# Mutating a minibinder against a Paniceae beta-barrel domain protein

The target is the retrovirus-related Pol polyprotein from transposon TNT 1-94-like beta-barrel domain-containing protein of Paniceae.

Target sequence: METNASTNLTATSTPYYPKVAFHINSGASHHLTGNKLLFDQGSLIDVNETLKVGNTYEMKIVGRGCISHRGLTLPEVRYVPGLDVNVISVALLDAMDYDVLFSMRECLVKERLGGEVVGKATLLDGLYMVDYLRIPLDRSCLPDYKTVEAVLRFR

Starting binder sequence: GEEELKKARKELAKLIKKNASKKQREKLIKLAKQYKKDPKALQKIMDILQDAIKDPEDKEEITDLLEEGMDDPEDHKEYVAKLGEDLQ

Predicted structure:
């Protein structure tokens, strides 16, 4: 159960189309995106939550879902219309038993058990921009669990 | 450059025509014009595309191609307006 999300990001009021690239963020309580097209079909469910942006103002979180896009698979992403950045929460990764390690202009995401590297980000213009990150998706991400299950059995 | 953006936009139109119904395309054309004056039209475009696209590989490509021209909001408005023309 979640009460309110928060982030230290500077949000803009400019109606600008959000990019597809994500960055690692230690000040975000949740994974966040303003780009609805990134969500897996049928994974986005309605929620009614509030995102605190710094100390200045609030935005509405209207959805929660899962993303599979290029080298990114990520569950538990919050949809925030109007947000012009895409962020991955260090705190949430830690809570999910991943270690996040920053060294030499890189960020590695490792499974806490076994140490397998599942993600990497590179420092670009002051932000750790994700090169890839593969977090297992769960059943809540499926558009229709019966339809997806049938496809997987057939394959 | 401009030639790369034109190529991207034409590919985007091709993918949208493949996935979206005639009715959905008519709505997209109208919204593409509205986007010049109303930034909220982009959100409506994304809503229609989310409903129209069923093939994950096409969704992935459309999502990337719609991002093209995003260095400047005015360039993106022109990109989307020209996309609307390509959909006719």
């Amino acid at each position: 159960m979640e009460t309110n999300a928060s982030t230290n990001l500077t949000a803009t009021s400019t109606p600008y189309y959000p990019k597809v690239a994500f960055h690692i963020n230690s000040g975000a309580s949740h994974h966040l995106t303003g780009n609805k097209l990134l969500f897996d079909q049928g994974s986005l469910i309605d929620v009614n939550e509030t995102l605190k942006v710094g100390n200045t103002y609030e935005m509405k979180i209207v959805g929660r879902g899962c993303i599979s896009h290029r080298g990114l698979t990520l569950p538990e992403v919050r949809y925030v219309p109007g947000l012009d950045v895409n962020v991955i929460s260090v705190a949430l990764l830690d809570a999910m038993d991943y270690d996040v390690l920053f060294s030499m202009r890189e960020c590695l995401v490792k499974e806490r058990l076994g140490g397998e590297v599942v993600g990497k980000a590179t420092l670009l213009d002051g932000l750790y921009m994700v090169d890839y990150l593969r977090i297992p998706l769960d059943r809540s991400c499926l558009p229709d669990y019966k339809t997806v299950e049938a496809v997987l059995r057939f394959r | 450059g401009e030639e790369e953006l034109k190529k991207a936009r034409k590919e985007l139109a091709k993918l949208i025509k493949k996935n979206a119904s005639k009715k959905q395309r008519e709505k997209l054309i109208k919204l593409a014009k509205q986007y010049k004056k109303d930034p909220k039209a982009l959100q409506k475009i994304m809503d229609i595309l989310q409903d129209a696209i069923k093939d994950p590989e096409d969704k992935e490509e459309i999502t990337d191609l719609l991002e093209e021209g995003m260095d400047d909001p005015e360039d993106h408005k022109e990109y989307v307006a020209k996309l609307g023309e390509d959909l006719q």

Every structure and binding effect described here is a computational prediction, not a measurement.

## 1. Ile53 to Leu and Lys59 to Leu

When the binder mutations Ile53 to Leu and Lys59 to Leu are modeled together, the complex is greatly destabilized. Originally, the backbone of loop residue Ile53 hydrogen-bonds to target Gln41, while Lys59, in helix 4, bonds to the backbones of target Leu37 and Phe39. A leucine side chain cannot form such bonds. No reliable pose emerges, and this trial cannot separate the two effects.

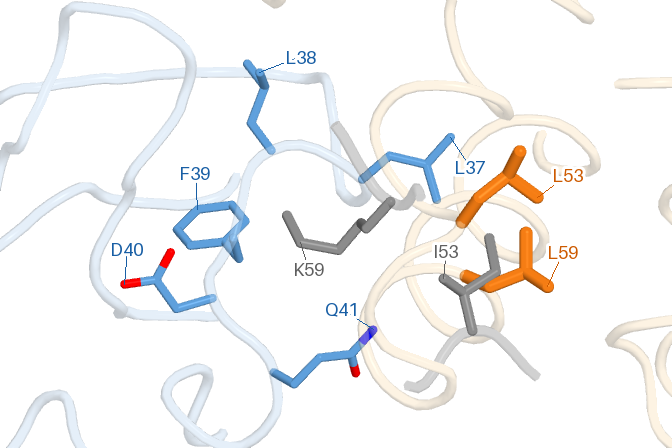
Ile53 to Leu and Lys59 to Leu, overlaid on the earlier pose near target Leu37 to Gln41, with old side chains gray, new ones orange and target residues blue. These views use one predicted model apiece and draw its polar contacts as dashes; some don't hold up in repeat predictions, and the text doesn't count them.

## 2. Ile53 to Val

Ile53 to Val seems to diminish predicted affinity. Valine only grazes target Gln41, without the backbone hydrogen bond, and binder Lys59 loses its bond to target Leu37. The smaller side chain may let the loop and neighboring helix shift. The starting design is retained.

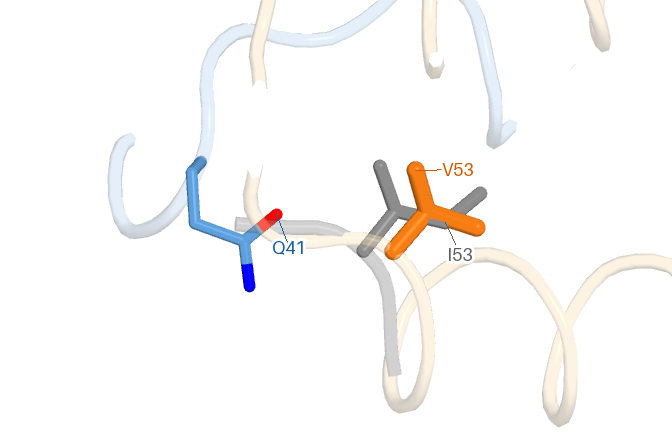
Ile53 to Val beside target Gln41.

## 3. Gln43 to Met and Glu67 to Asp

The computed verdict on Gln43 to Met with Glu67 to Asp is essentially unchanged binding. In helix 3, methionine trades a hydrogen bond to target Tyr79 for packing against Tyr16 and Pro81. In helix 4, the shorter aspartate still rests on target Lys19 and Val20 but loses the bond to the Val20 backbone. The changes may be individually minor or may cancel, and neither is kept.

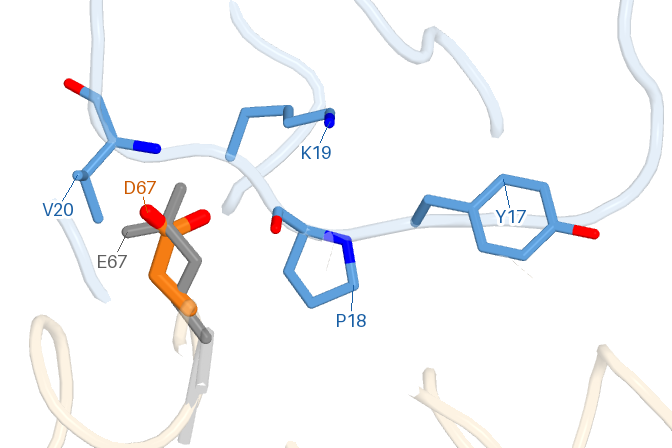
Glu67 to Asp beside target Tyr17, Pro18, Lys19 and Val20.

## 4. Leu66 to Ile

Modeling Leu66 to Ile stabilizes the complex. The helix 4 leucine hardly reaches target Leu37, whereas isoleucine packs against target Pro18. Branching nearer the backbone may give a better nonpolar fit, enough to offset the loss of binder Ile53's bond to Gln41 and binder Met70's packing on Lys19. This becomes the best design so far.

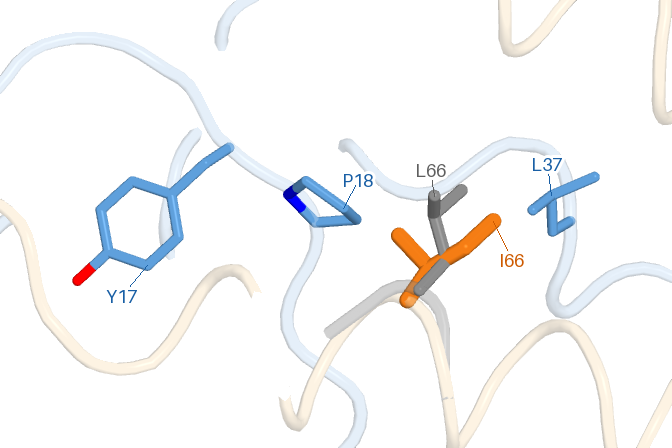
Leu66 to Ile with target Tyr17, Pro18 and Leu37.

## 5. Asp47 to Met

Asp47 to Met appears to diminish predicted affinity sharply. The aspartate, in helix 3, forms a salt bridge with target Lys36 that neutral methionine cannot replace. The variant finds no dependable pose, suggesting that this charge pair helps locate the binder, and Asp47 stays.

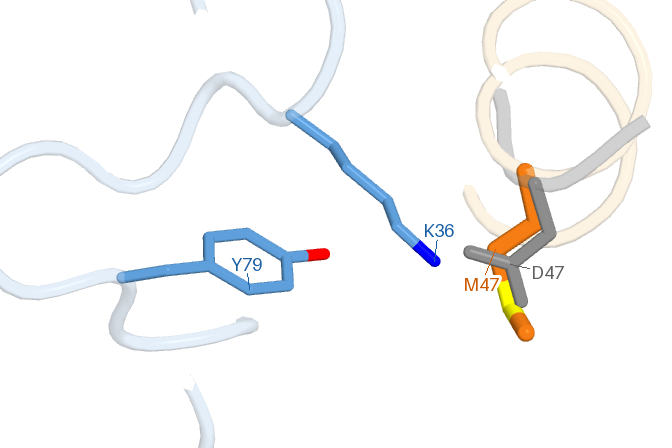
Asp47 to Met, overlaid on the earlier pose, with target Lys36 and Tyr79.

## 6. Leu49 to Gln

For Leu49 to Gln, the computed verdict is greatly reduced binding. Leu49, also in helix 3, lies against target Leu37. A polar amide is probably a poor partner for that hydrocarbon side chain, and the placement of the binder becomes uncertain. Leucine is retained.

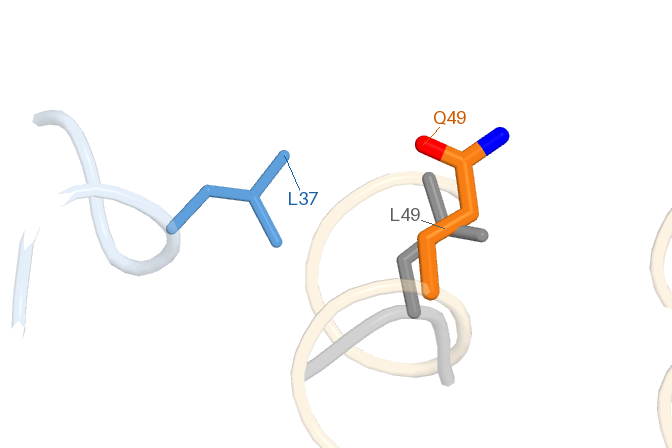
Leu49 to Gln, overlaid on the earlier pose, with target Leu37.

## 7. Lys59 to Leu

When Lys59 to Leu is modeled alone, the complex is strongly destabilized. In the best design so far, the lysine hydrogen-bonds to the backbones of target Leu37 and Leu38, at the end of a short helix where exposed carbonyls typically welcome a positive group. Leucine offers no donor and yields no credible pose, so it is rejected. This mutation could by itself account for trial 1.

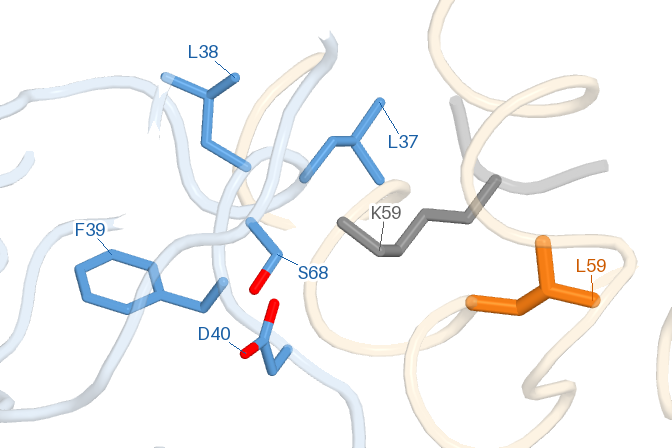
Lys59 to Leu, overlaid on the earlier pose, with target Leu37 to Asp40 and Ser68.

## 8. Asp47 to Trp

Asp47 to Trp seems to lower predicted affinity severely. The salt bridge to target Lys36 disappears and the binder docks differently, with tryptophan against target Thr73, Arg134 and Pro136. As with methionine, losing the charge probably undermines the original pose. The new contacts do not compensate, and the mutation is dropped.

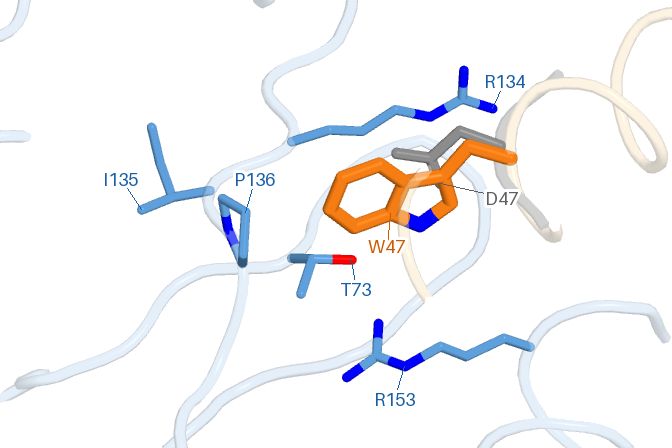
Asp47 to Trp, with the old binder overlaid on the new pose, near target Thr73, Arg134, Pro136 and Arg153.

## 9. Met46 to Leu, Glu61 to Phe and Pro73 to Glu

The verdict on Met46 to Leu, Glu61 to Phe and Pro73 to Glu is much weaker predicted binding. Beforehand, Met46 in helix 3 packs against target Leu37, Glu61 in helix 4 pairs with target Arg70, and Pro73 in helix 5 has no consistent partner. The variant has no reliable pose and is discarded. Losing the salt bridge is a plausible cause, but no mutation is isolated.

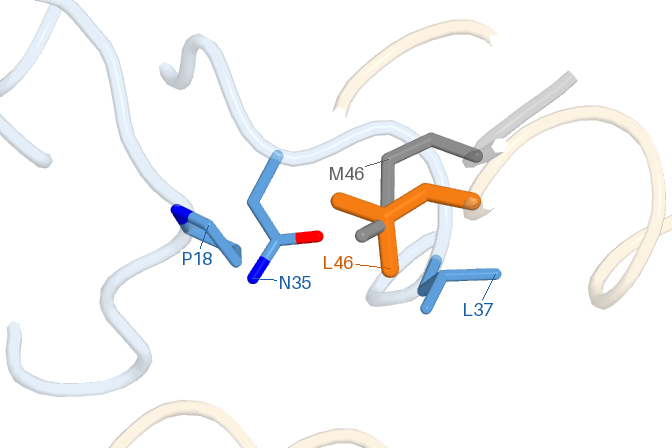
Met46 to Leu, overlaid on the earlier pose, with target Pro18, Asn35 and Leu37.

## 10. Glu61 to His

With Glu61 to His, the modeled complex is destabilized. Histidine, shorter and lacking a negative charge, makes only marginal contact with target Arg70 in place of the salt bridge. This suggests that the arginine favors an acidic partner here, consistent with trial 9. Glu61 remains.

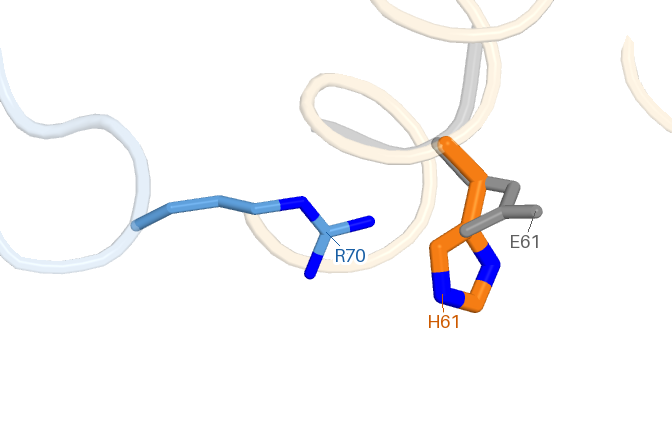
Glu61 to His beside target Arg70.

## 11. Ile53 to Val, Thr63 to Gln and Asp71 to Asn

Together, Ile53 to Val, Thr63 to Gln and Asp71 to Asn seem to diminish predicted affinity greatly. Loop residues Ile53 and Asp71 only brush target Gln41 and Tyr17, respectively, but Thr63 in helix 4 packs against target Leu37 and His69. Glutamine may be too long for that space, although Val53 was already unfavorable in trial 2. No trustworthy pose results, and all three are discarded.

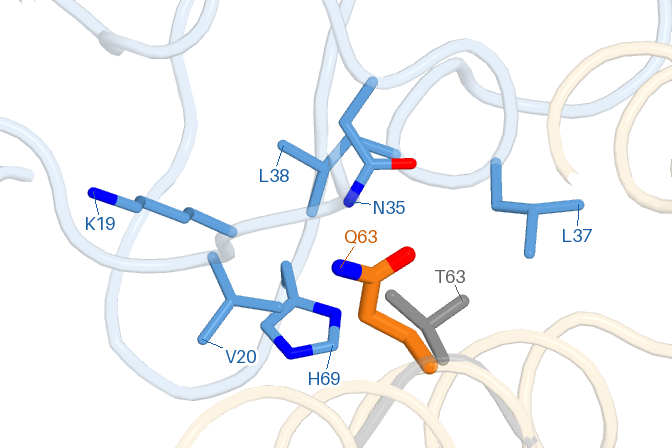
Thr63 to Gln, overlaid on the earlier pose, near target Val20, Leu37, Leu38 and His69.

## 12. Glu67 to Arg

The computed verdict on Glu67 to Arg is sharply reduced binding. Glutamate lies against target Lys19 and Val20, while the arginine variant has no well-defined pose. A longer, positive side chain may crowd this loop or repel Lys19, problems that the aspartate of trial 3 would avoid. Arginine is rejected.

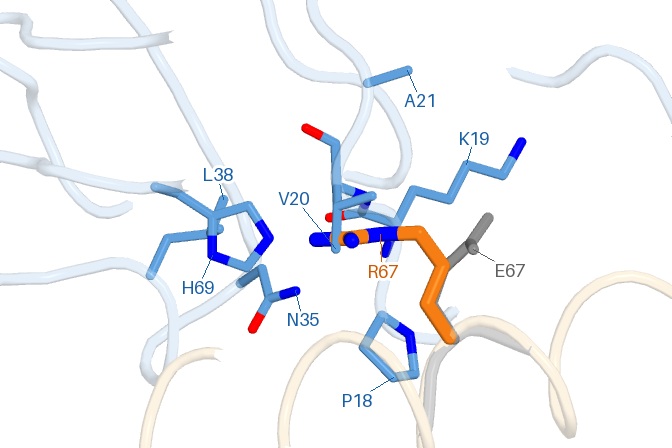
Glu67 to Arg, overlaid on the earlier pose, near target Pro18, Lys19, Val20 and Ala21.

## 13. Gln50 to Tyr

When Gln50 to Tyr is modeled, the complex is stabilized. The helix 3 glutamine packs on target Lys36 and Leu37 and bonds to the Phe39 backbone. Tyrosine instead spreads across Lys36, Phe39, Gln41 and Leu44, and its backbone bonds to Gln41. Binder Ile53 regains its own bond to Gln41, although binder Ile66 and Met70 stop packing on Pro18. The ring's broader coverage probably explains the gain, and Tyr50 is carried forward.

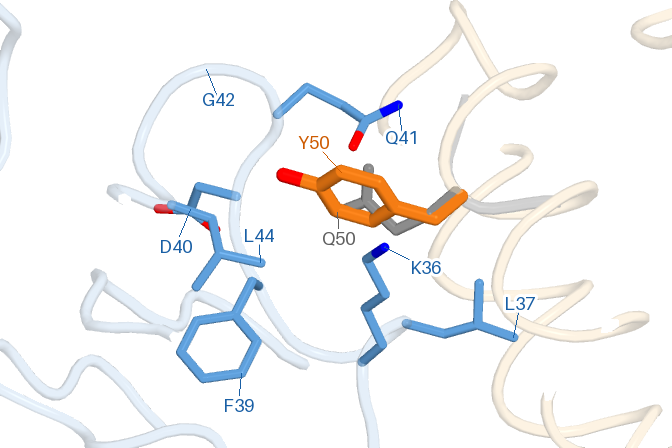
Gln50 to Tyr among target Lys36, Phe39, Gln41 and Leu44.

## 14. Asp47 to Val and Tyr50 to Asn

Asp47 to Val with Tyr50 to Asn appears to cut predicted affinity drastically. The pair removes both the charge facing target Lys36 and the ring covering target Phe39 to Leu44, leaving no convincing pose. Earlier trials suggest that either loss could matter, and neither mutation is kept.

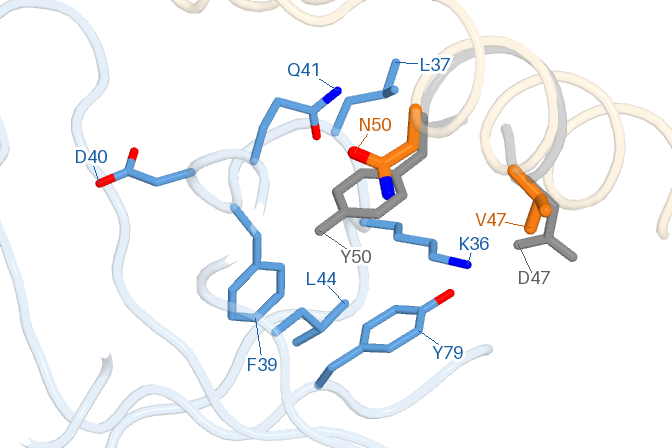
Asp47 to Val and Tyr50 to Asn, overlaid on the earlier pose, near target Lys36, Phe39, Gln41 and Leu44.

## 15. Gln43 to Glu, Pro56 to Lys and Glu60 to Asp

The verdict on Gln43 to Glu, Pro56 to Lys and Glu60 to Asp is improved predicted binding. Glu43 loses the hydrogen bond to target Tyr79. In helix 4, Lys56 packs on target Ser68 and bonds to its backbone, where proline had no lasting contact. Asp60 gives up a salt bridge and a hydrogen bond to target Arg70 but bonds to His69. Better polar pairing along this target strand may be responsible, though no single mutation can be credited. All three are adopted.

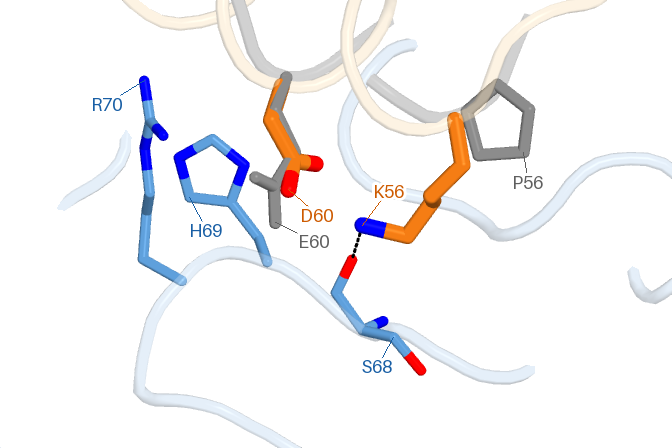
Pro56 to Lys and Glu60 to Asp beside target Ser68, His69 and Arg70.

## 16. Met46 to Gln and Glu67 to Ala

Modeled together, Met46 to Gln and Glu67 to Ala stabilize the complex. Glutamine preserves the packing on target Leu37, while alanine withdraws from target Lys19 and only skims Val20. Binder Thr63 gains a bond to the Leu37 backbone, and binder Met70 packs on Lys19 again. A smaller residue at 67 may let helix 4 settle closer, but the two effects are not separated. Both mutations are kept.

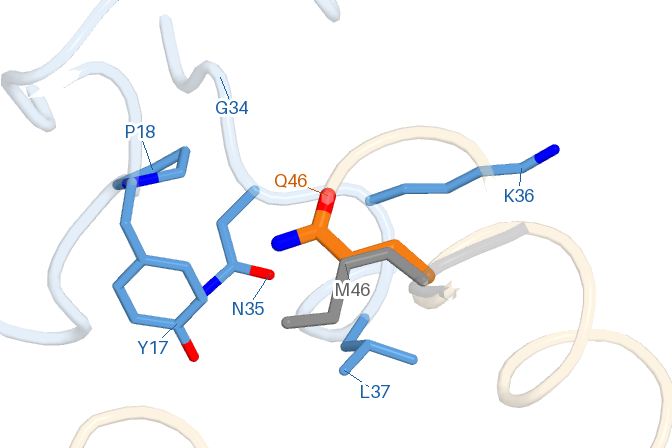
Met46 to Gln near target Tyr17, Pro18, Asn35 and Leu37.

## The final design and what the target favors

The best design overall comes from trial 16 and is predicted to bind far better than the starting design, with a confidently modeled interface. It carries Glu43, Gln46, Tyr50, Lys56, Asp60, Ile66 and Ala67.

Final binder sequence: GEEELKKARKELAKLIKKNASKKQREKLIKLAKQYKKDPKALEKIQDILYDAIKDKEDKDEITDLIAEGMDDPEDHKEYVAKLGEDLQ

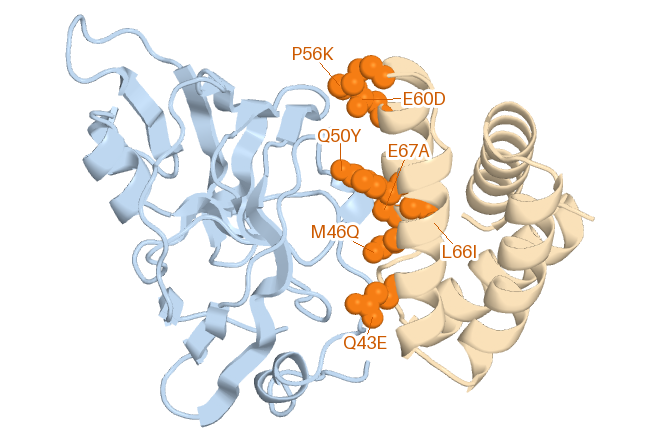
The final complex, with the target pale blue, the binder pale orange and side chains that differ from the start as orange spheres.

Around the target's Lys36 to Leu38 helix, the predictions favor an acid at binder position 47, a nonpolar leucine at 49 and a lysine at 59 to bond with the backbone. Compact Thr63 also sits here, and aromatic Tyr50 extends the interface onto the adjoining loop.

Along target Ser68 to Arg70, they favor polar partners: acidic Glu61, and Lys56 and Asp60, which were tested only within a combination. Binder Asp64, never varied, also engages His69 and Arg70. Near the target's Pro15 to Val20 loop, isoleucine is preferred to leucine at 66, and position 67 accommodates alanine or an acid, while binder Met70, Pro73 and His76 provide packing.

The predictions argue against removing the charge at 47 or 61, placing a polar amide at 49, putting leucine at 59, shortening Ile53 to valine, or bringing arginine to position 67 beside the target's Lys19.